Student: The target is a eukaryotic ADF-H domain-containing protein: MASGVALTDECLNVYLDLQSKKKYRYILYKLSDDFKEIVVDFAAPRDDSEDVKEAYDEFCGKLFAAENAGQGRYGVFDVHYQVDSRELDKVVFITWVTDSLPIKQKMLYASSNKALRAKMTGIHTEIQCNDASDLKLENVIAKCRQKSYE

The starting design is a 70-residue minibinder: SSFVQKLQRIFEFLERLIEQGVPYEELFRILKAWLRREGIEGFTDKELEEILAFMRPAWEEAEENRRRNQ

Co-folded model of the target and the binder:
Amino acid sequence: MASGVALTDECLNVYLDLQSKKKYRYILYKLSDDFKEIVVDFAAPRDDSEDVKEAYDEFCGKLFAAENAGQGRYGVFDVHYQVDSRELDKVVFITWVTDSLPIKQKMLYASSNKALRAKMTGIHTEIQCNDASDLKLENVIAKCRQKSYE
Amino acid sequence: SSFVQKLQRIFEFLERLIEQGVPYEELFRILKAWLRREGIEGFTDKELEEILAFMRPAWEEAEENRRRNQ
């Protein structure tokens, strides 16, 4: 239903490249200029030599730039972290819709979230982020750890 | 709940009203009463009008579908 916003085939193919083939560290999605589609904004190639914190800071920087342009984003990030002696990878889905956005942007992202998310198998944790504190990596990891015990 | 979650609840409610054939001009009044009953806060009348305008194409499609099925 809802917004009538469509997903491009690229959205799903790039997601599968992240989730299944580990080709990407993160993906950003945005609404097309005519508001009819969700499209890939950026897909970050995975570099196992790269510090995950650096990749996450880059991801957040792009979210802040989108906010400065009056836009939201959807993000998918493959978070790597350690619990005790175990190394874990969890795919997180982030909705970036801040209070400063015009109501039309908020509505478009809110109404499209469920349709996009329904096509993305393997998401461990979904997070609605409204401001920079919601994006702090330690908070994201904490939500991943909480979800794992459920 | 977050603003996005509140919007999602509003969209779901409006979708039900639209499916029931509620006239467009009645949606504002009914939505406000429902928001009060549910304790959902944080929306001005102007914002609610914007939300209804956003839903207008969905309402028109449902109205057209009902006419074709009569």

How does it sit on the target?

Tutor: Every structure and outcome here comes from prediction, and nothing is measured. The binder lays helices 1 and 3 against the target's helical stretch from Ile103 to Ser111. Binder residues Leu7, Phe11, Ile51 and Phe54 surround the target's Met107, while the binder's Val4 reaches toward the neighbouring strands.

Student: The binder's Phe3 rests against target Ile103 and Lys106. What does Phe3Trp do?

Tutor: The variant ranks about level with its parent, meaning the best design so far, so Phe3 stays. Tryptophan touches the same residues, and its larger ring seems to offer no net gain.

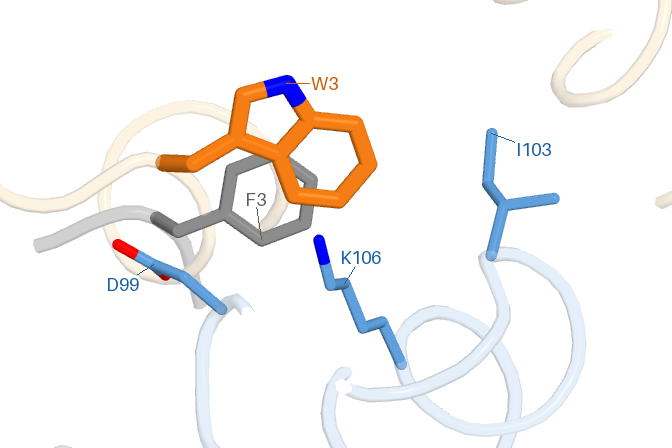
Phe3Trp beside target Asp99, Ile103 and Lys106, with the old side chain gray, the new one orange and target residues blue. The close-ups each come from a single predicted structure, whose polar contacts are dashed; some don't hold up in repeat predictions, and the text doesn't count them.

Student: What about Met55Lys, where the methionine touches the target's Met1?

Tutor: The ranking hardly moves, and the parent stays. Lysine finds no steady partner on the target, which suggests that the methionine contact contributes little.

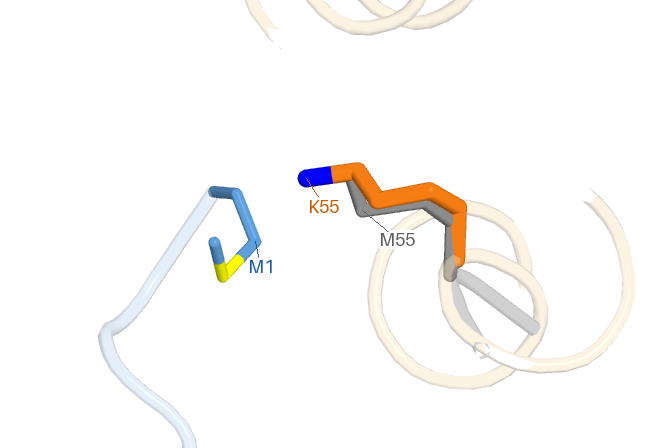
Met55Lys near the target's Met1.

Student: The binder's Phe11 lies against target Met107 and Ser111. How does Phe11Glu fare?

Tutor: It ranks worse. Glutamate keeps the Ser111 contact but loses Met107, probably because a charged group is a poor replacement for an aromatic ring against that nonpolar side chain.

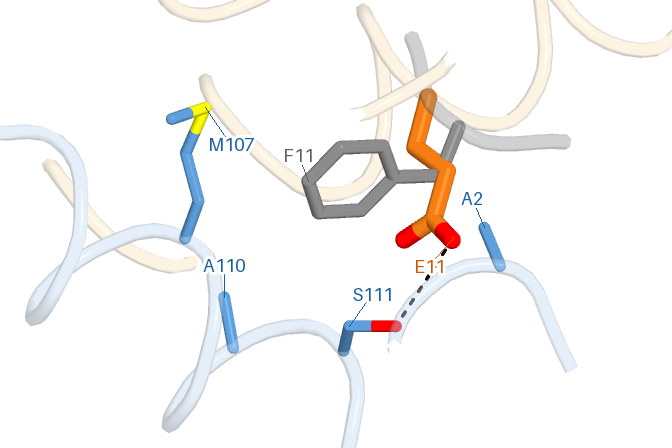
Phe11Glu with target Met107, Ala110 and Ser111.

Student: Binder Ile51 also touches target Met107. And Ile51Tyr?

Tutor: This variant ranks worse than the parent. It cannot be placed reliably on the target, so its contacts are unknown. Tyrosine may be too bulky here, but that is a guess.

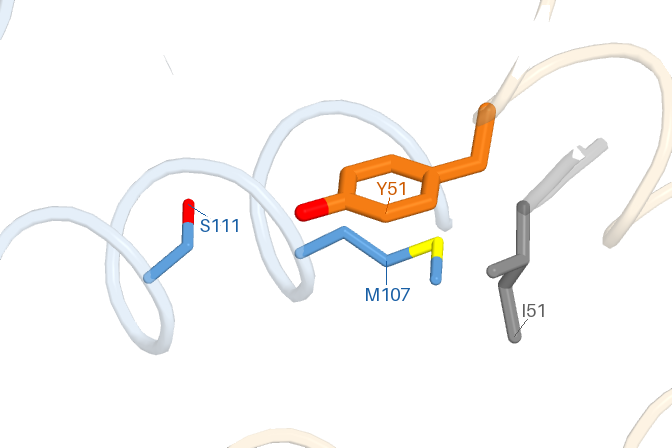
Ile51Tyr with target Met107 and Ser111.

Student: Leu7Tyr changes a leucine that meets target Lys106, Met107 and Ala110. What happens?

Tutor: The ranking worsens. Tyrosine retains Met107 and Ala110 but loses Lys106, while the binder's Phe3 picks up target Val97, Thr98 and Asp99. The larger ring may shift how helix 1 sits.

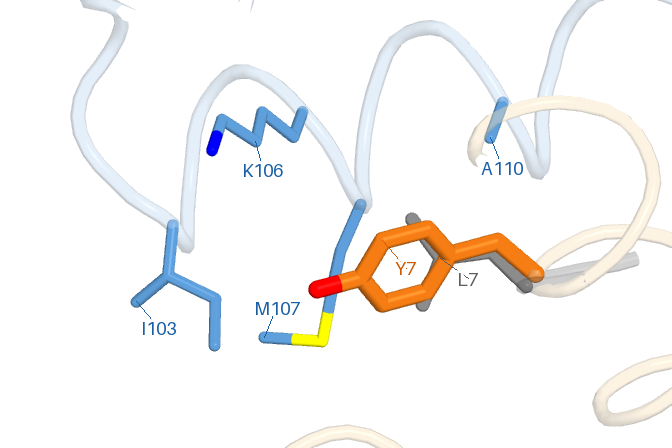
Leu7Tyr among target Ile103, Lys106, Met107 and Ala110.

Student: Binder Val4 touches target Val97, Ala110 and Gln128. What comes of Val4Tyr?

Tutor: It ranks better and becomes the parent. Tyrosine keeps those contacts, reaches target Thr95 and Tyr109, and hydrogen-bonds to the target's Asn113 and Tyr109 backbone. Nearby, binder Ser2 gains a hydrogen bond to Gln128, while binder Gln8 loses its bond to the Ala110 backbone. The ring likely fills space between the target's strands and helix, bringing its hydroxyl to polar partners.

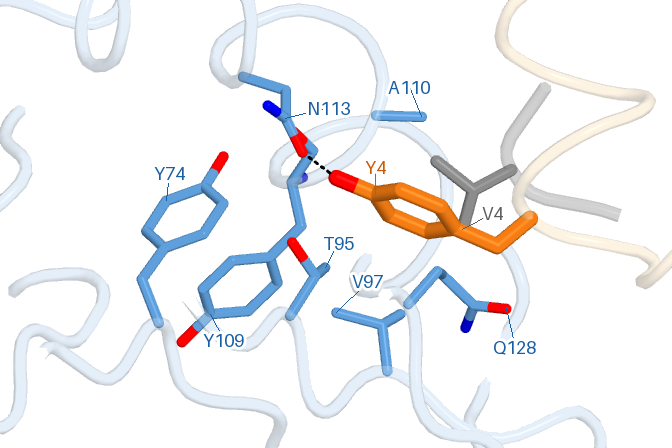
Val4Tyr with target Thr95, Val97, Tyr109, Ala110, Asn113 and Gln128.

Student: On that parent, binder Phe54 covers target Met107, Leu108 and Ser111. How about Phe54Lys?

Tutor: That one ranks worse. Lysine still touches Leu108 and hydrogen-bonds to the backbone of target Ser3, but leaves Met107 and Ser111. New polar contacts, here and elsewhere, apparently cannot make up for the lost nonpolar cover.

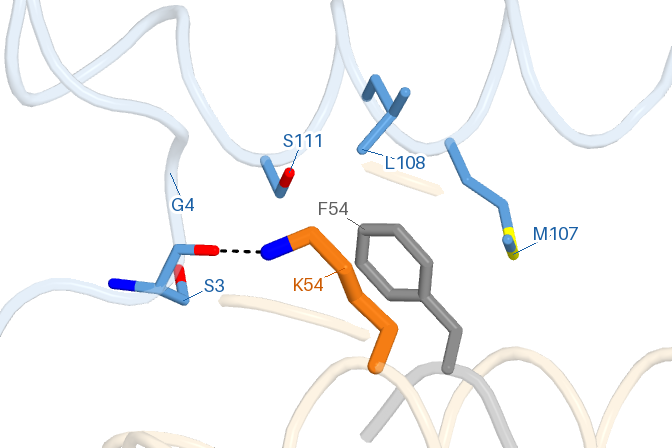
Phe54Lys beside target Ser3, Met107, Leu108 and Ser111.

Student: Binder Tyr4 now spans the target's strands and helix, bonding to Tyr109 and Asn113. What does Tyr4Ser do?

Tutor: It ranks far worse, and no dependable binding arrangement emerges. Serine has a hydroxyl too, but is presumably too short to fill the space or reach the same partners.

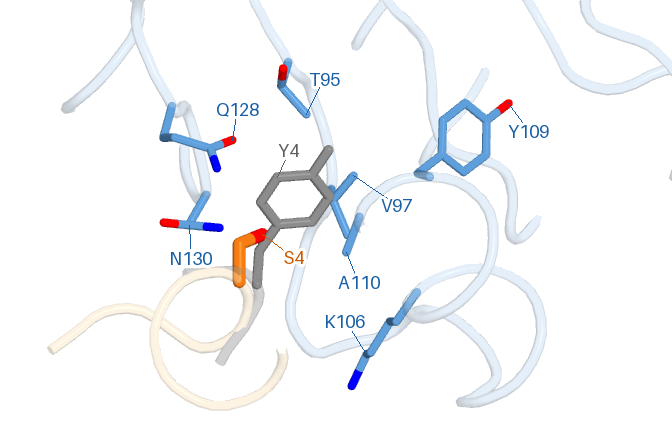
Tyr4Ser with target Thr95, Val97, Tyr109 and Gln128.

Student: And Tyr4Phe, starting from those same tyrosine contacts?

Tutor: The variant ranks worse. Phenylalanine still meets target Thr95, Val97, Tyr109, Ala110 and Gln128, but lacks the hydrogen bonds to Tyr109 and Asn113. Since the substitution removes only the hydroxyl, that group appears to add something beyond the ring.

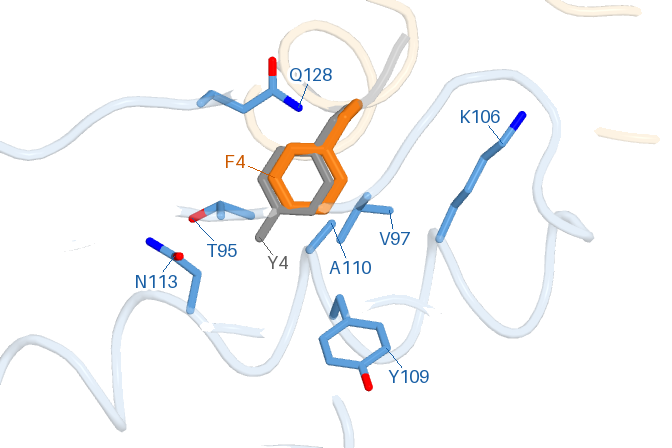
Tyr4Phe with target Thr95, Val97, Tyr109 and Asn113.

Student: Binder Glu15 only grazes target Met1 and Ala2. Does Glu15Lys matter?

Tutor: The ranking is essentially unchanged, so glutamate stays. Lysine makes no lasting target contact, and charge at this edge seems to count for little in this parent.

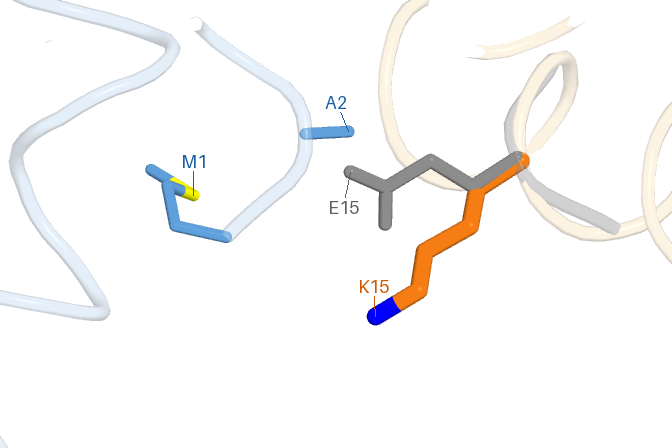
Glu15Lys near target Met1 and Ala2.

Student: Phe54Leu replaces the ring lying over target Met107, Leu108 and Ser111. Where does it rank?

Tutor: About even with the parent, which is kept. Leucine holds Met107 and Leu108 and trades Ser111 for target Ser3. Set beside the lysine result, this suggests that the position needs nonpolar contact more than an aromatic ring.

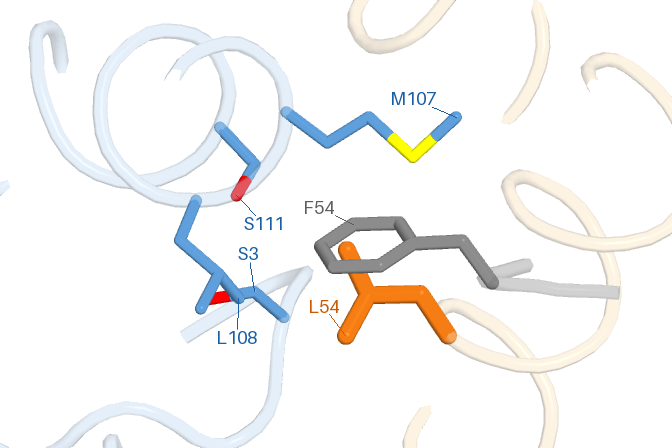
Phe54Leu beside target Ser3, Met107, Leu108 and Ser111.

Student: What of Tyr4Gln, at the tyrosine that bonds to target Tyr109 and Asn113?

Tutor: It ranks far worse. Glutamine touches target Val97 and Lys106 and bonds to the Lys106 backbone, but gives up the tyrosine's other contacts. A flexible polar chain seems unable to stand in for the ring.

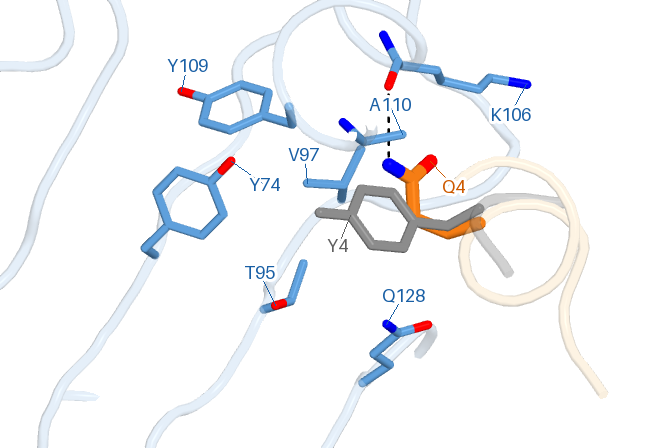
Tyr4Gln with target Val97, Lys106, Tyr109 and Gln128.

Student: Binder Leu7 still sits against target Lys106, Met107 and Ala110. How does Leu7Trp do?

Tutor: Far worse than the parent. Tryptophan gains a hydrogen bond to target Ser111 but loses Lys106, and binder Tyr4 loses its hold on target Tyr109. As with tyrosine at position 7, extra bulk probably disturbs the surrounding fit.

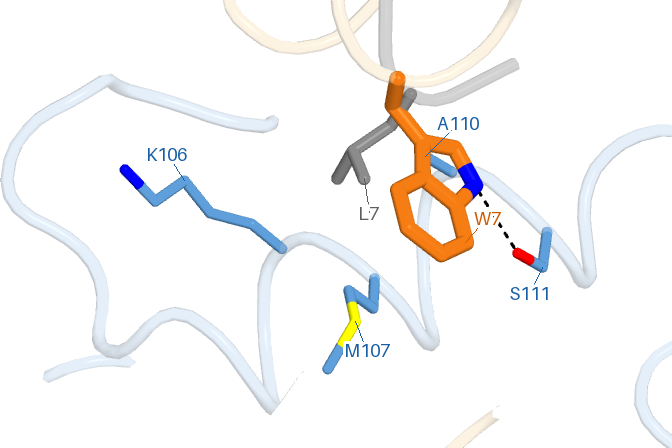
Leu7Trp among target Lys106, Met107, Ala110 and Ser111.

Student: Binder Ala58 just brushes the target's Ala2. What follows from Ala58Glu?

Tutor: This ranks better, so the new parent carries Val4Tyr+Ala58Glu. Glutamate makes fuller contact with Ala2. Its length may help it reach the target's N-terminal end, though this small change in contacts is only a partial explanation.

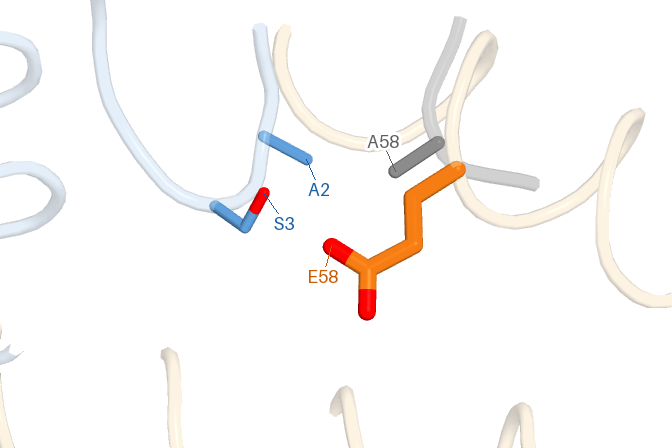
Ala58Glu near target Ala2 and Ser3.

Student: In this parent, binder Met55 touches target Ala2. What does Met55Lys do here?

Tutor: It ranks much the same and is not carried forward. Lysine again has no stable target contact, so the methionine looks dispensable in both backgrounds.

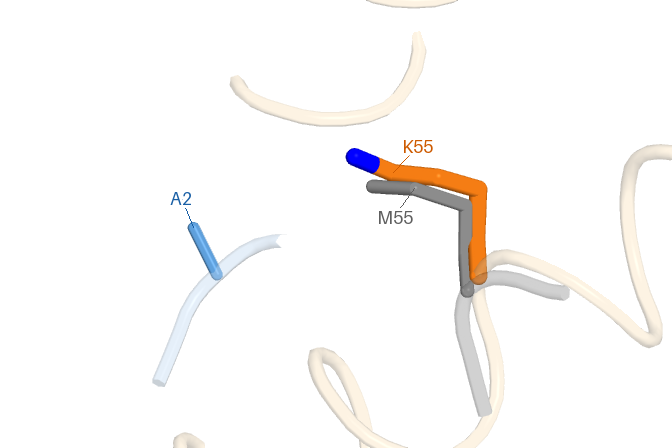
Met55Lys near the target's Ala2.

Student: Binder Glu50 makes only glancing contact with target Ile103 and Met107. And Glu50Tyr?

Tutor: The variant ranks worse. Tyrosine settles against both residues, so the contacts do not explain the drop.

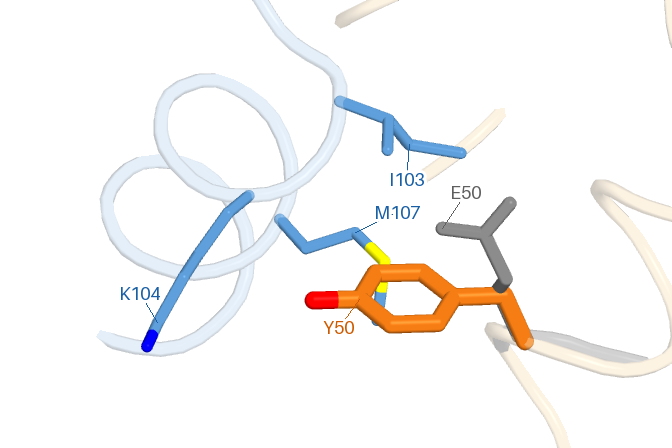
Glu50Tyr with target Ile103, Lys104 and Met107.

Student: With Glu58 in the binder, Tyr4 still bridges the target's strands and helix. How does Tyr4Ser fare now?

Tutor: Once more it ranks far worse. Serine hydrogen-bonds to the backbone of target Val97, and its own backbone bonds to target Gln128, but the ring's contacts are gone. Hydrogen bonds alone seem insufficient here.

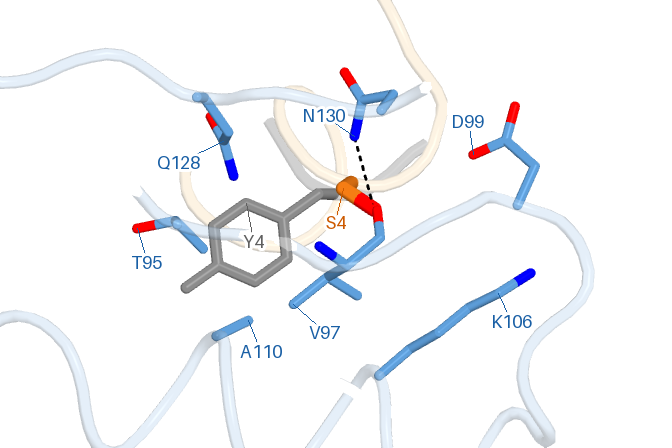
Tyr4Ser with target Thr95, Val97, Ala110 and Gln128.

Student: Binder Phe43 lies in a loop, with no regular contact with the target. What about Phe43Leu?

Tutor: It ranks better and is kept. Leucine makes no steady contact either, but binder Glu15 now touches target Met1 and bonds to the Ala2 backbone, and binder Glu50 meets target Ile103. The effect is probably indirect, perhaps through how the binder's helices settle.

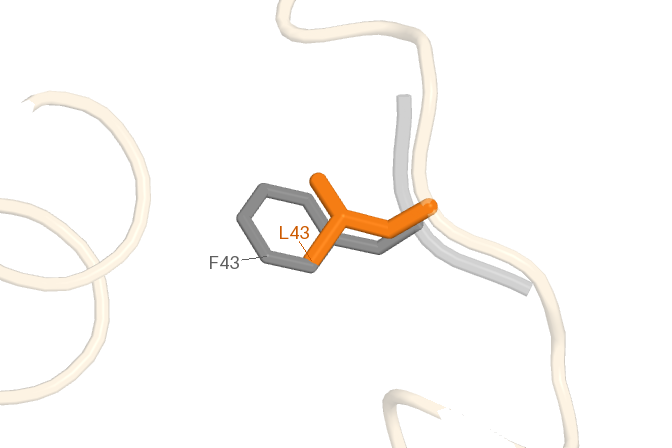
Phe43Leu, with no target residue close enough to be drawn.

Student: Which design is best overall?

Tutor: Val4Tyr+Phe43Leu+Ala58Glu, which ranks far better than the start: SSFYQKLQRIFEFLERLIEQGVPYEELFRILKAWLRREGIEGLTDKELEEILAFMRPEWEEAEENRRRNQ

Its interface is confidently predicted. Binder Tyr4 keeps its hydrogen bond to target Asn113 and still touches Tyr109, though without the earlier backbone bond. Binder Glu58 bonds to the backbone of target Met1 and Ala2.

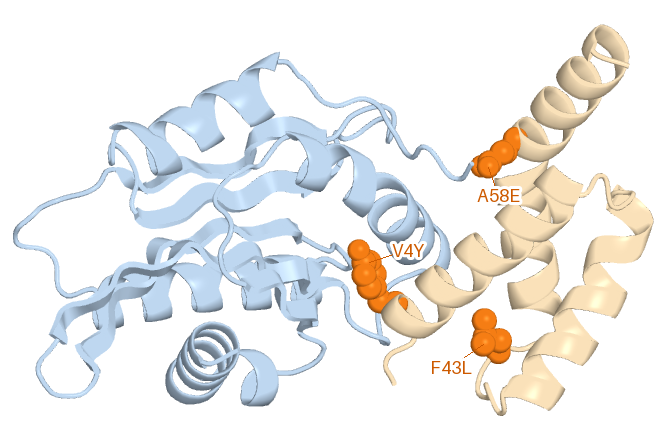
The final complex, with the target pale blue, the binder pale orange and side chains that differ from the start as orange spheres.

Student: So what does this target want from a binder?

Tutor: The predictions favor tyrosine at binder position 4, with a ring to lie between the target's strands and helix and a hydroxyl to reach Asn113. Around target Met107, they favor nonpolar binder residues: leucine at 7, phenylalanine at 11, isoleucine at 51, and phenylalanine or leucine at 54. They also prefer glutamate at 58, beside the target's N-terminal end, and leucine at loop position 43. Binder positions 3, 15 and 55 tolerate the substitutions tried.

They disfavor serine or glutamine at 4, large rings at 7, tyrosine at 50 or 51, and charge next to target Met107, as with glutamate at 11 or lysine at 54. An added hydrogen bond is not expected to strengthen binding when it comes at the cost of this central fit.